# Tuning a minibinder against a Bacteroidales DNA specificity protein

The target was a type I restriction modification DNA specificity domain-containing protein from Bacteroidales.

Target sequence: MEQYFLKDVVINFSFRNKSQEQYPKYSITNDLGFIPQSERFEERNMIYEDISSYKIINKGDFAYNPARINVGSIAKYEGDNPCMISSLYVCFRPKPNMSSEWLKHVLKSKRMIYNYNLFGEGGVRIYLFFPNFGRIKINVPPLEEQERIAIIISTIDQKISIESLMLNKLNTQKSFLLSRMFI

Starting binder: DDFEKRIKELLKDIGDPKMAKEILKILKIFLKIFQNNHGDESPEEILEILKELFKEMKDEKKDD

The predicted pose of the binder on its target:
């Protein structure tokens, strides 16, 4: 396992929508990652808005909000079709020796949140643009090990998701039964 | 020159002194990046990023 600067294992990029193609707009949330802005997309919003500054994102690309990365506003885009995001987001993609699934988990880890706060600039609100993000060091195992670790973590996440769904169903059942007891 | 003029216009349009101070802080961070030859953003790209950050802070009005 070798230690690398992030700038040496990812590629920072900015591909602007200069042709003004009508890609779906997305934002990056702390807990859900990339979400479409179709709920906020007015019927005429795209017609009147200058979208040439929006950044084009393809499947497997990463982006983060430099003002909110320390609260988890960083994610991998999983959609099959390109989207566009605000110019405020910092965009990057892994180099070939990096598993995107492994990197996805590393970038959301508590250790990385600590590093975002440490390397960020500002006061109460921190800002972490790519030059400082790129100076964060990570321990990178061989690609085969990255892929094995990613599978293990994904398996654990699936278990957590199933247990959370079961808990929600039990709470709903409890609430229903309690409401019927007082009829 | 042109960039400085546009920054002054943005700060005047904000009107909120707290938000204006925060935008100036972000601008200082960008200028530090240029001094160290780390940034690739043009002056116009920096202005657009500042405008988008201002919009986002304005939309966060329930957070404060």
């Amino acid at each position: 396992m070798e230690q690398y600067f992030l700038k040496d294992v990812v590629i920072n990029f900015s591909f602007r929508n200069k042709s003004q193609e009508q890609y779906p707009k997305y934002s990056i949330t702390n807990d859900l990652g990339f979400i479409p802005q179709s709920e906020r997309f007015e019927e005429r919003n795209m017609i009147y808005e200058d979208i040439s500054s929006y950044k084009i994102i393809n499947k497997g690309d990463f982006a983060y909000n430099p003002a909110r990365i320390n609260v988890g506003s960083i994610a991998k885009y999983e959609g099959d079709n390109p989207c566009m995001i605000s110019s405020l987001y910092v965009c990057f993609r892994p180099k070939p020796n990096m598993s995107s699934e492994w990197l996805k988990h590393v970038l959301k880890s508590k250790r990385m949140i600590y590093n975002y706060n440490l390397f960020g600039e500002g006061g109460v609100r921190i800002y972490l643009f790519f030059p400082n993000f790129g100076r964060i060091k990570i321990n990178v195992p061989p690609l085969e090990e990255q892929e094995r670790i990613a599978i293990i973590i994904s398996t654990i996440d699936q278990k957590i998701s199933i247990e959370s769904l079961m808990l929600n169903k039990l709470n709903t059942q409890k609430s229903f039964l309690l409401s019927r007891m007082f009829i | 020159d042109d960039f400085e003029k546009r920054i002054k216009e943005l700060l005047k349009d904000i009107g909120d002194p707290k938000m204006a101070k925060e935008i100036l802080k972000i601008l200082k961070i960008f200028l530090k990046i240029f001094q160290n030859n780390h940034g690739d953003e043009s002056p116009e790209e920096i202005l657009e990023i500042l405008k988008e950050l201002f919009k986002e802070m304005k939309d966060e009005k329930k957070d404060d």

All structures and effects on binding described here came from computational prediction, not from laboratory measurement.

## Helix 3 and the target's serines

The E48S/L53I variant's predicted affinity sank below that of the starting design. Both mutations lay in binder helix 3. E48 had hydrogen-bonded to target S53, whereas the shorter serine bonded to target R16 and S87 instead. Binder L53 had grazed target A67 and L88, and isoleucine reached only L88. The new hydrogen bonds apparently did not repay what was given up, and the start remained the working design.

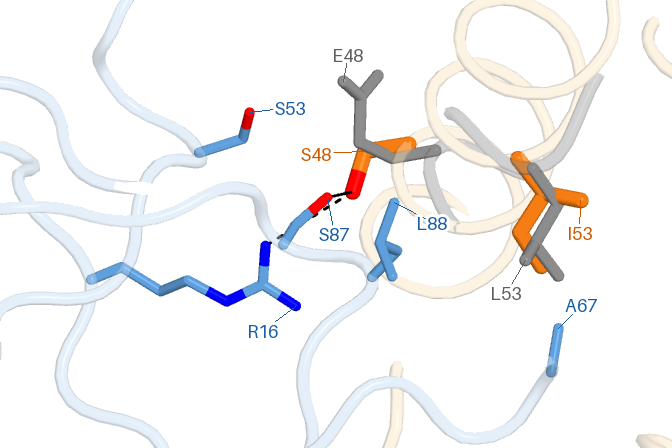
E48S/L53I near target R16, S53, A67, S87 and L88, with old side chains in gray, new ones in orange and target residues in blue. Only one of the repeated predictions is pictured each time, with dashes for its possible hydrogen bonds; the discussion ignores those that don't recur across predictions.

Where I29L/E52N was made, the binder's computed affinity slipped. In helix 2, I29 had rested against target E121, Y127 and F129, but leucine kept only E121. In helix 3, N52 preserved the glutamate's contacts and added a hydrogen bond to target S87. Leucine's different branching may have fitted the aromatic rings poorly, although the lost charge at 52 could also have mattered. Neither mutation was kept.

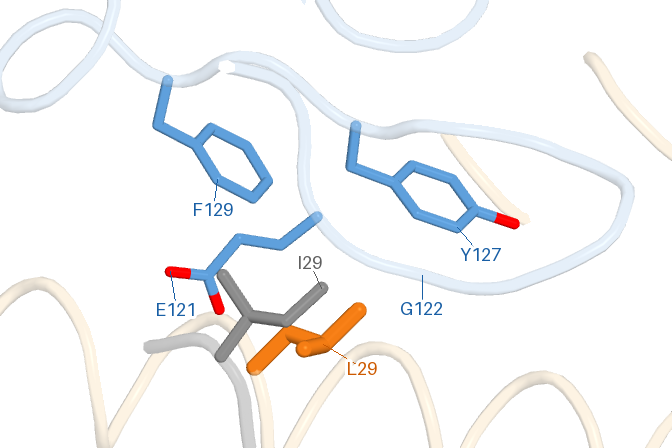
I29L beside target E121, G122, Y127 and F129.

## Helix 2 and the aromatic patch

With E22L/D59W, predicted affinity for the target fell steeply. Binder E22, in helix 2, had hydrogen-bonded to target Y127, which a leucine side chain cannot do. D59, in helix 3, had no regular partner. The variant could not be placed reliably on the target, so the cost of losing that bond could not be separated from that of adding a bulky tryptophan. It was discarded.

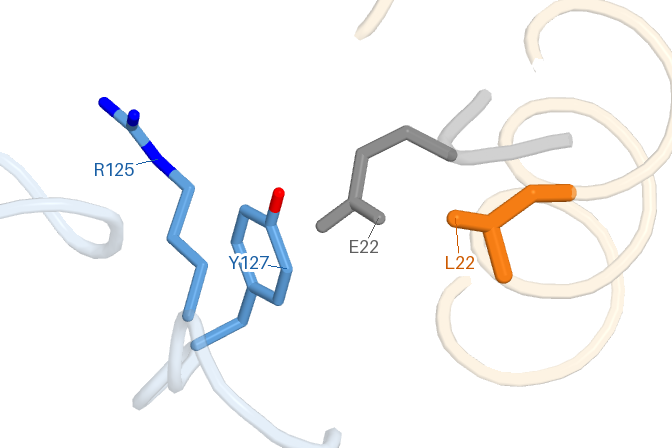
E22L laid onto the earlier design's pose, near target R125 and Y127.

The binder with E22D/F30M was a weaker predicted hit than the working design. Aspartate shortened the acid that had reached target Y127, while methionine replaced a helix 2 ring that had lain against target F129. The modelled arrangement was too uncertain to show what either new side chain did, and the pair was dropped.

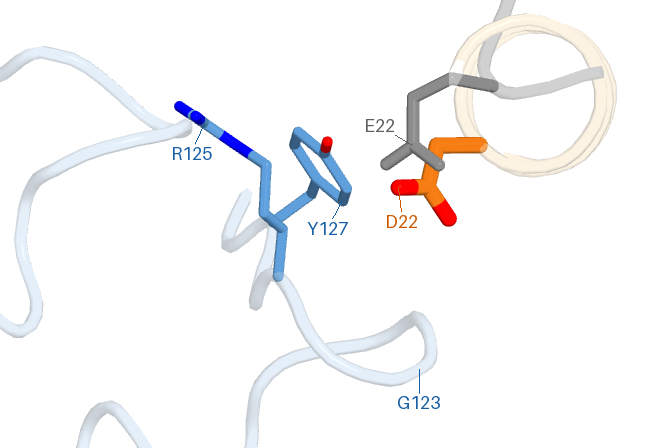
E22D with target G123, R125 and Y127.

I33H/G39F/M57L strengthened predicted binding to the target. In helix 2, H33 kept the isoleucine's contact with target P131 and traded that with F129 for a hydrogen bond to E121. In the following binder loop, G39 had made no lasting contact, but phenylalanine lay against target F129 and P131. In helix 3, L57 settled against target R125, which methionine had only brushed. Covering more nonpolar surface while adding a polar bond plausibly helped, though no single mutation could be credited. This became the working design.

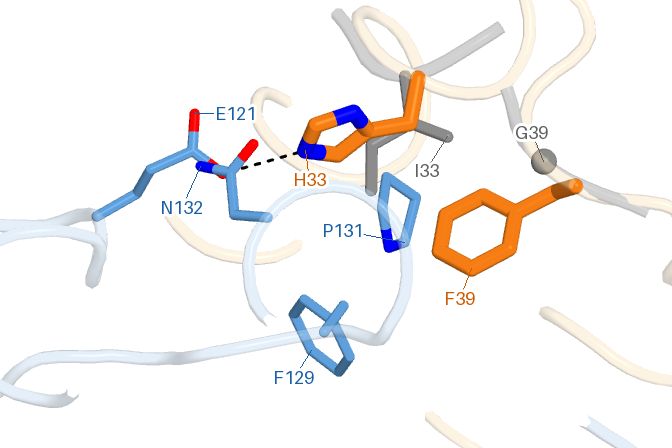
I33H/G39F among target E121, F129, P131 and N132.

## The acids facing target R16 and S86

In this model, E48D/E52D appeared to leave the binder about as good at binding as before. Both helix 3 acids became shorter. D48 stayed against target S53 and added a salt bridge to R16 and a backbone hydrogen bond with S87. D52 retained target S86 and L88 and also bonded to S87. Helix 2, however, lost contacts with target G122 and F129, perhaps offsetting these gains. The working design stayed as it was.

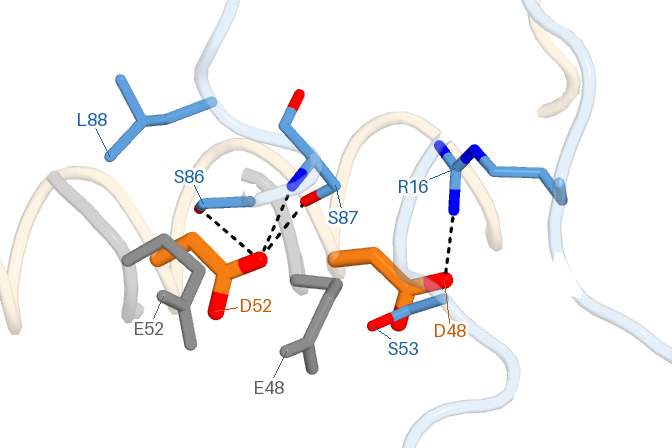
E48D/E52D facing target R16, S53, S86, S87 and L88.

The E41R/E48A variant's predicted affinity sank far below the working design's. Binder E41, in the loop, had formed a salt bridge with target R16, so arginine there would have put like charges together. Alanine also removed most of the side chain that had met target S53. Repulsion was a reasonable explanation, but no dependable complex emerged to support it, and the variant was set aside.

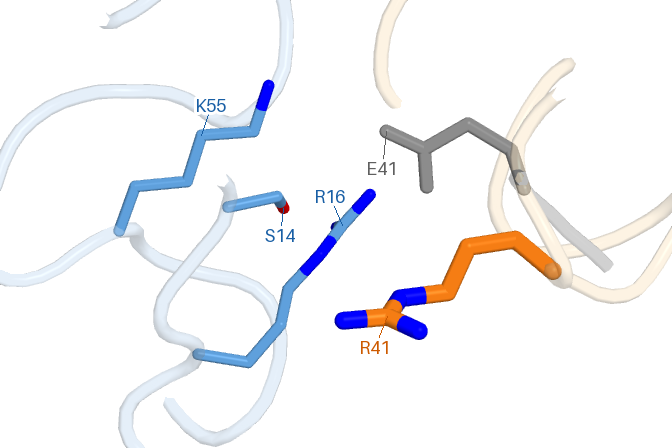
E41R laid onto the earlier design's pose, near target S14, R16 and K55.

## The nonpolar face over target F129 and L88

Where F30V/F39I/L53N was made, modelled affinity dropped sharply. Binder F30, F39 and L53 had all touched target F129, with F39 also meeting target P131 and L53 meeting target L88. Removing aromatic rings and putting a polar amide in a greasy site probably disrupted this cluster, although the new side chains could not be located with confidence. None was carried forward.

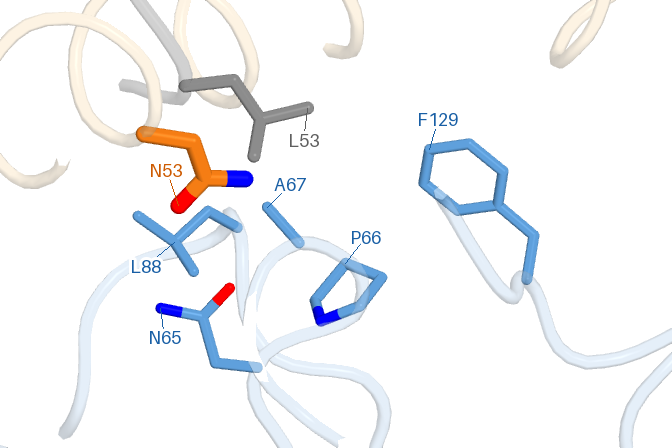
L53N laid onto the earlier design's pose, near target N65, P66, A67, L88 and F129.

Through I26G/F30A the binder lost bulk from helix 2, and its predicted affinity rose. I26 had lain against target Y127 and F129, whereas glycine only skimmed Y127. A30 still reached target F129. Elsewhere, binder H33, N37 and I49 gained contacts with target F129, P131 and L88 respectively, while binder E22 let go of target Y127. Smaller side chains may have let the binder settle differently around the target's rings. Both mutations entered the working design.

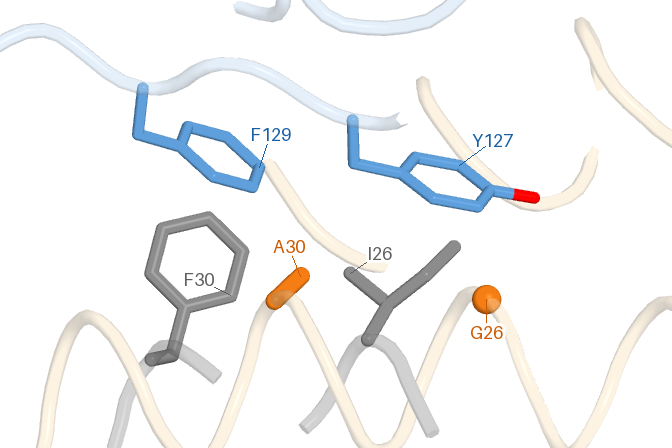
I26G/F30A opposite target Y127 and F129.

## The binder loop and its flanking turns

The binder with E41Q/E45A/L53F was a much weaker predicted hit than the working design. E41 had lain at the edge of target S14 and R16, E45 in helix 3 against target R16, and L53 against target L88. Neutralizing acids near an arginine could have cost attraction, and phenylalanine could have crowded the leucine's site. With no trustworthy placement, both explanations stayed open, and the variant was dropped.

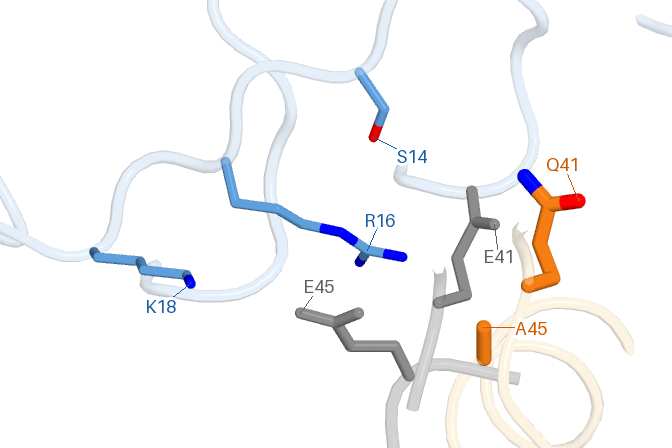
E41Q/E45A laid onto the earlier design's pose, near target S14, R16 and K18.

N37V/E41S/E45N greatly weakened predicted binding and was also dropped. Valine replaced the loop asparagine that had met target P131, and the same acids near target R16 lost their charge. Again the complex was uncertain. Because binder L53 was untouched this time, the result strengthened the inference that negative charge near R16 mattered, without isolating either acid.

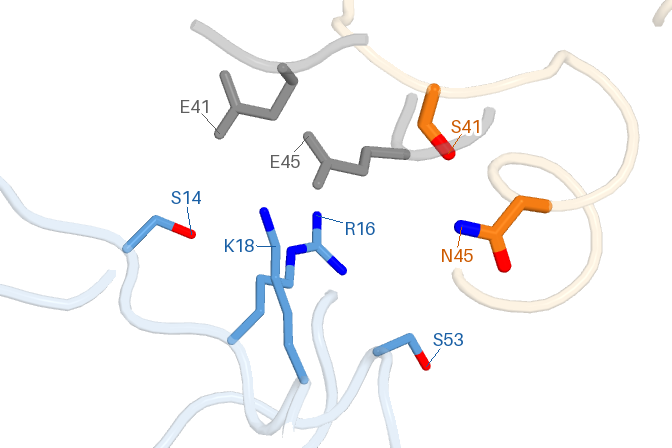
E41S/E45N laid onto the earlier design's pose, near target S14, R16, K18 and S53.

In this model, K25R/H33L appeared to leave the binder worse at binding. In helix 2, K25 had brushed target G123, and arginine found no stable partner. H33 had covered target F129 and P131, while leucine met F129 and E121. A nonpolar side chain may have suited that acid less well than histidine, but contacts gained elsewhere, including a salt bridge from binder E41 to target R16, left the cause unclear. The working design was retained.

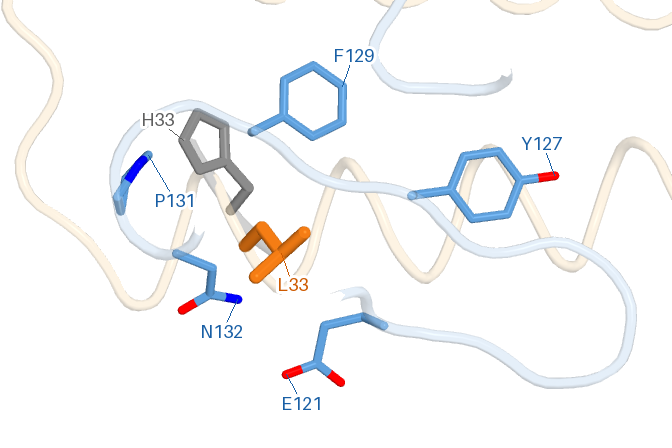
H33L among target E121, Y127, F129, P131 and N132.

The N37M/E45P/E48D variant's expected affinity fell far below the working design's. The original residues had met target P131, R16 and S53 respectively, and their replacements could not be reliably positioned. E48D had been tolerated earlier alongside E52D, making proline a likelier suspect: it removed the acid at 45 and, lacking a backbone amide hydrogen, could have disturbed helix 3. N37M could not be excluded, and none was kept.

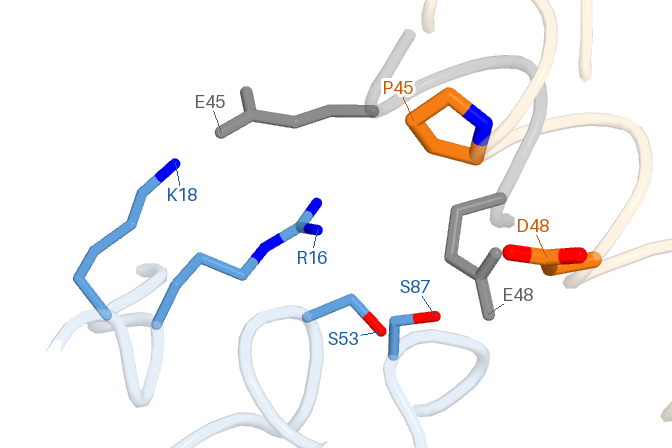
E45P/E48D near target R16, K18, S53 and S87.

## Helix 3 along target R68 and L88

Where E56Y/L57M was made, predicted affinity slipped. Binder E56 had hydrogen-bonded to target N65 and formed a salt bridge with R68. Tyrosine still touched target L88 and hydrogen-bonded to R68, but gave up N65 and the charge pairing. At binder position 57, methionine kept target Y127 and lost R125. Either loss could have contributed, and the working design kept E56 and L57.

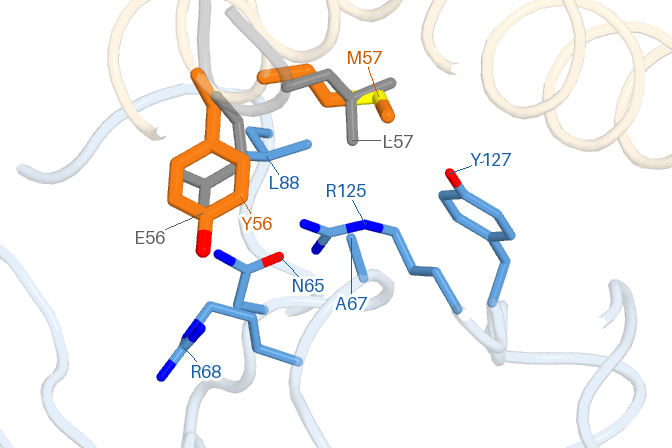
E56Y/L57M with target N65, R68, L88, R125 and Y127.

With E22D/E41D/I49V, the binder's computed affinity rose. In the loop, D41 formed a salt bridge with target R16, which the glutamate had only grazed in the working design. V49 in helix 3 preserved the contacts with target S87 and L88, and D22 lightly touched target Y127 where E22 had been free. Binder F39 also gained target N12 and F13. A better-seated loop was a plausible reason, and all three mutations were carried forward. E22D had earlier belonged to a weaker variant, a reminder that a grouped result says little about any one member.

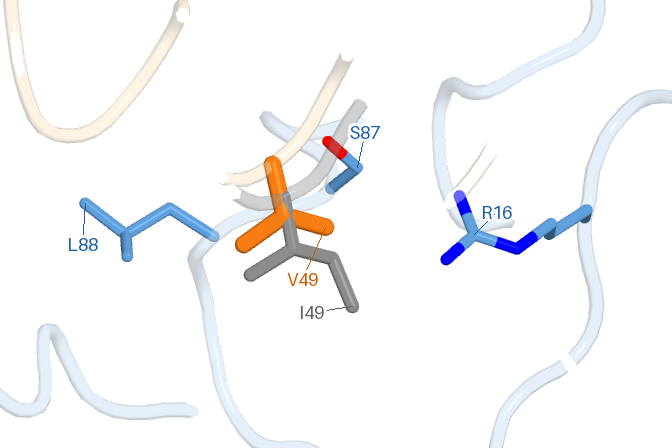
I49V beside target R16, S87 and L88.

## The rim near target N12 and P131

The binder with N37G/H38E/E48D was a weaker predicted hit than the working design. Loop position 37 made no lasting contact before or after. E38, unlike the histidine, reached target P131 and paired with R135, while D48 exchanged target S53 for bonds to R16 and S87. Meanwhile, binder F39 left target N12 and F13 and met F129. That shift may have outweighed the new salt bridges, and the variant was not kept.

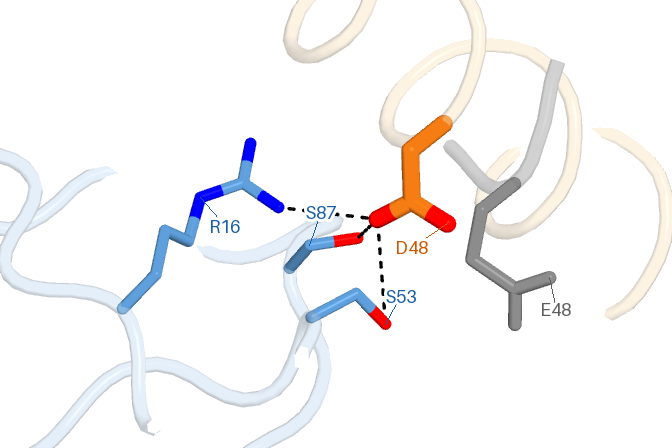
E48D with target R16, S53 and S87.

F34V/D40Q strengthened modelled binding and joined the working design. In helix 2, F34 had pressed against target F129, which valine only skimmed. Loop position 40 had no regular partner as either residue. Binder H33 regained its hydrogen bond to target E121, although salt bridges from binder E45 to target R16 and from binder D64 to target R68 disappeared. Less crowding near F129 may have helped, but the contacts did not clearly explain the gain.

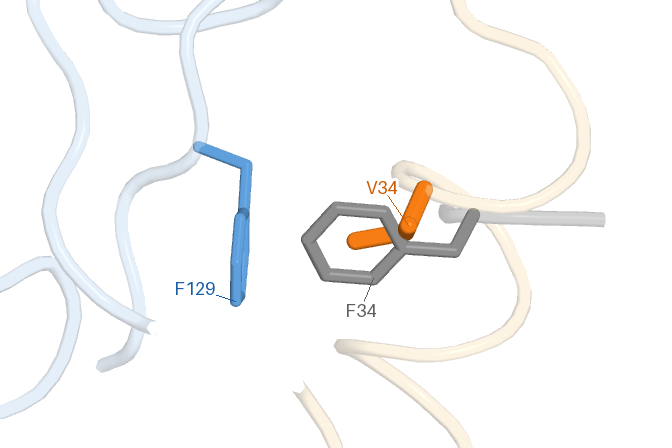
F34V next to target F129.

In this model, M19F/H38E/E52D appeared to leave the binder worse at binding. Position 19, in helix 2, stayed out of contact. E38 traded the histidine's light touch on target N12 for P131 and a salt bridge with R135, and D52 moved its hydrogen bond from target S86 to S87. Binder H33 lost its bond to target E121, and F39 again left target N12 and F13. That repetition suggested, without proving, that H38E drew the loop out of place. The variant was discarded.

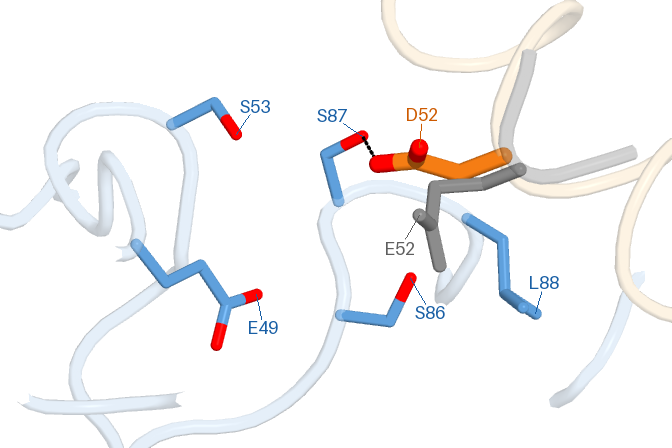
E52D near target E49, S53, S86, S87 and L88.

## The whole interface

The best design overall carried E22D/I26G/F30A/I33H/F34V/G39F/D40Q/E41D/I49V/M57L. It was predicted to bind far better than the start, and its interface was modelled with confidence.

Final binder: DDFEKRIKELLKDIGDPKMAKDILKGLKIALKHVQNNHFQDSPEEILEVLKELFKELKDEKKDD

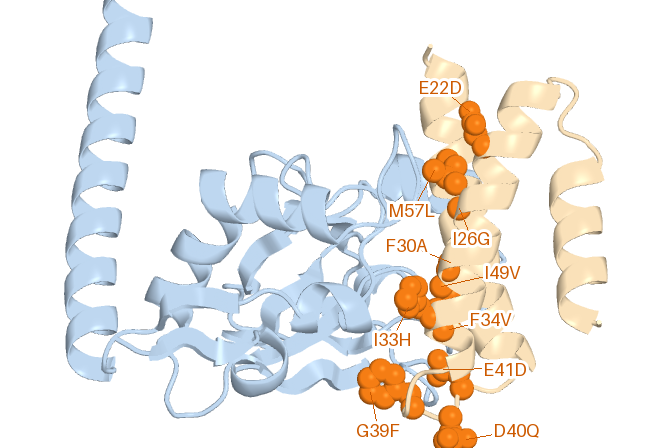
The final complex, with the target in pale blue, the binder in pale orange and side chains that differ from the start as orange spheres.

Over target Y127, F129 and P131, the predictions favored a helix 2 with modest bulk: isoleucine at binder position 29, glycine and alanine together at 26 and 30, and valine at 34. Shrinking was no general rule, since methionine and valine at 30 appeared in weaker variants. Target E121 was met by a salt bridge from binder K32 and a hydrogen bond from H33.

In the loop and early helix 3, they favored an aromatic F39 against target N12, F13 and S14, and acids at binder positions 41 and 45 near target R16 and K18. Further along, binder V49, L53 and L57 supplied aliphatic surface across target L88, R125 and Y127. Glutamates lined that strip, with binder E48 at target S53, E52 at S86, E56 at N65 and R68, and E60 at R125.

Because mutations always came in groups, the cautions remained inferences. The predictions argued against removing the negative charge at binder positions 41 and 45, replacing L53, giving up the acid at 56, or placing glutamate at 38. They also gave no assured reward for an extra hydrogen bond or salt bridge, particularly when existing packing was lost along the way.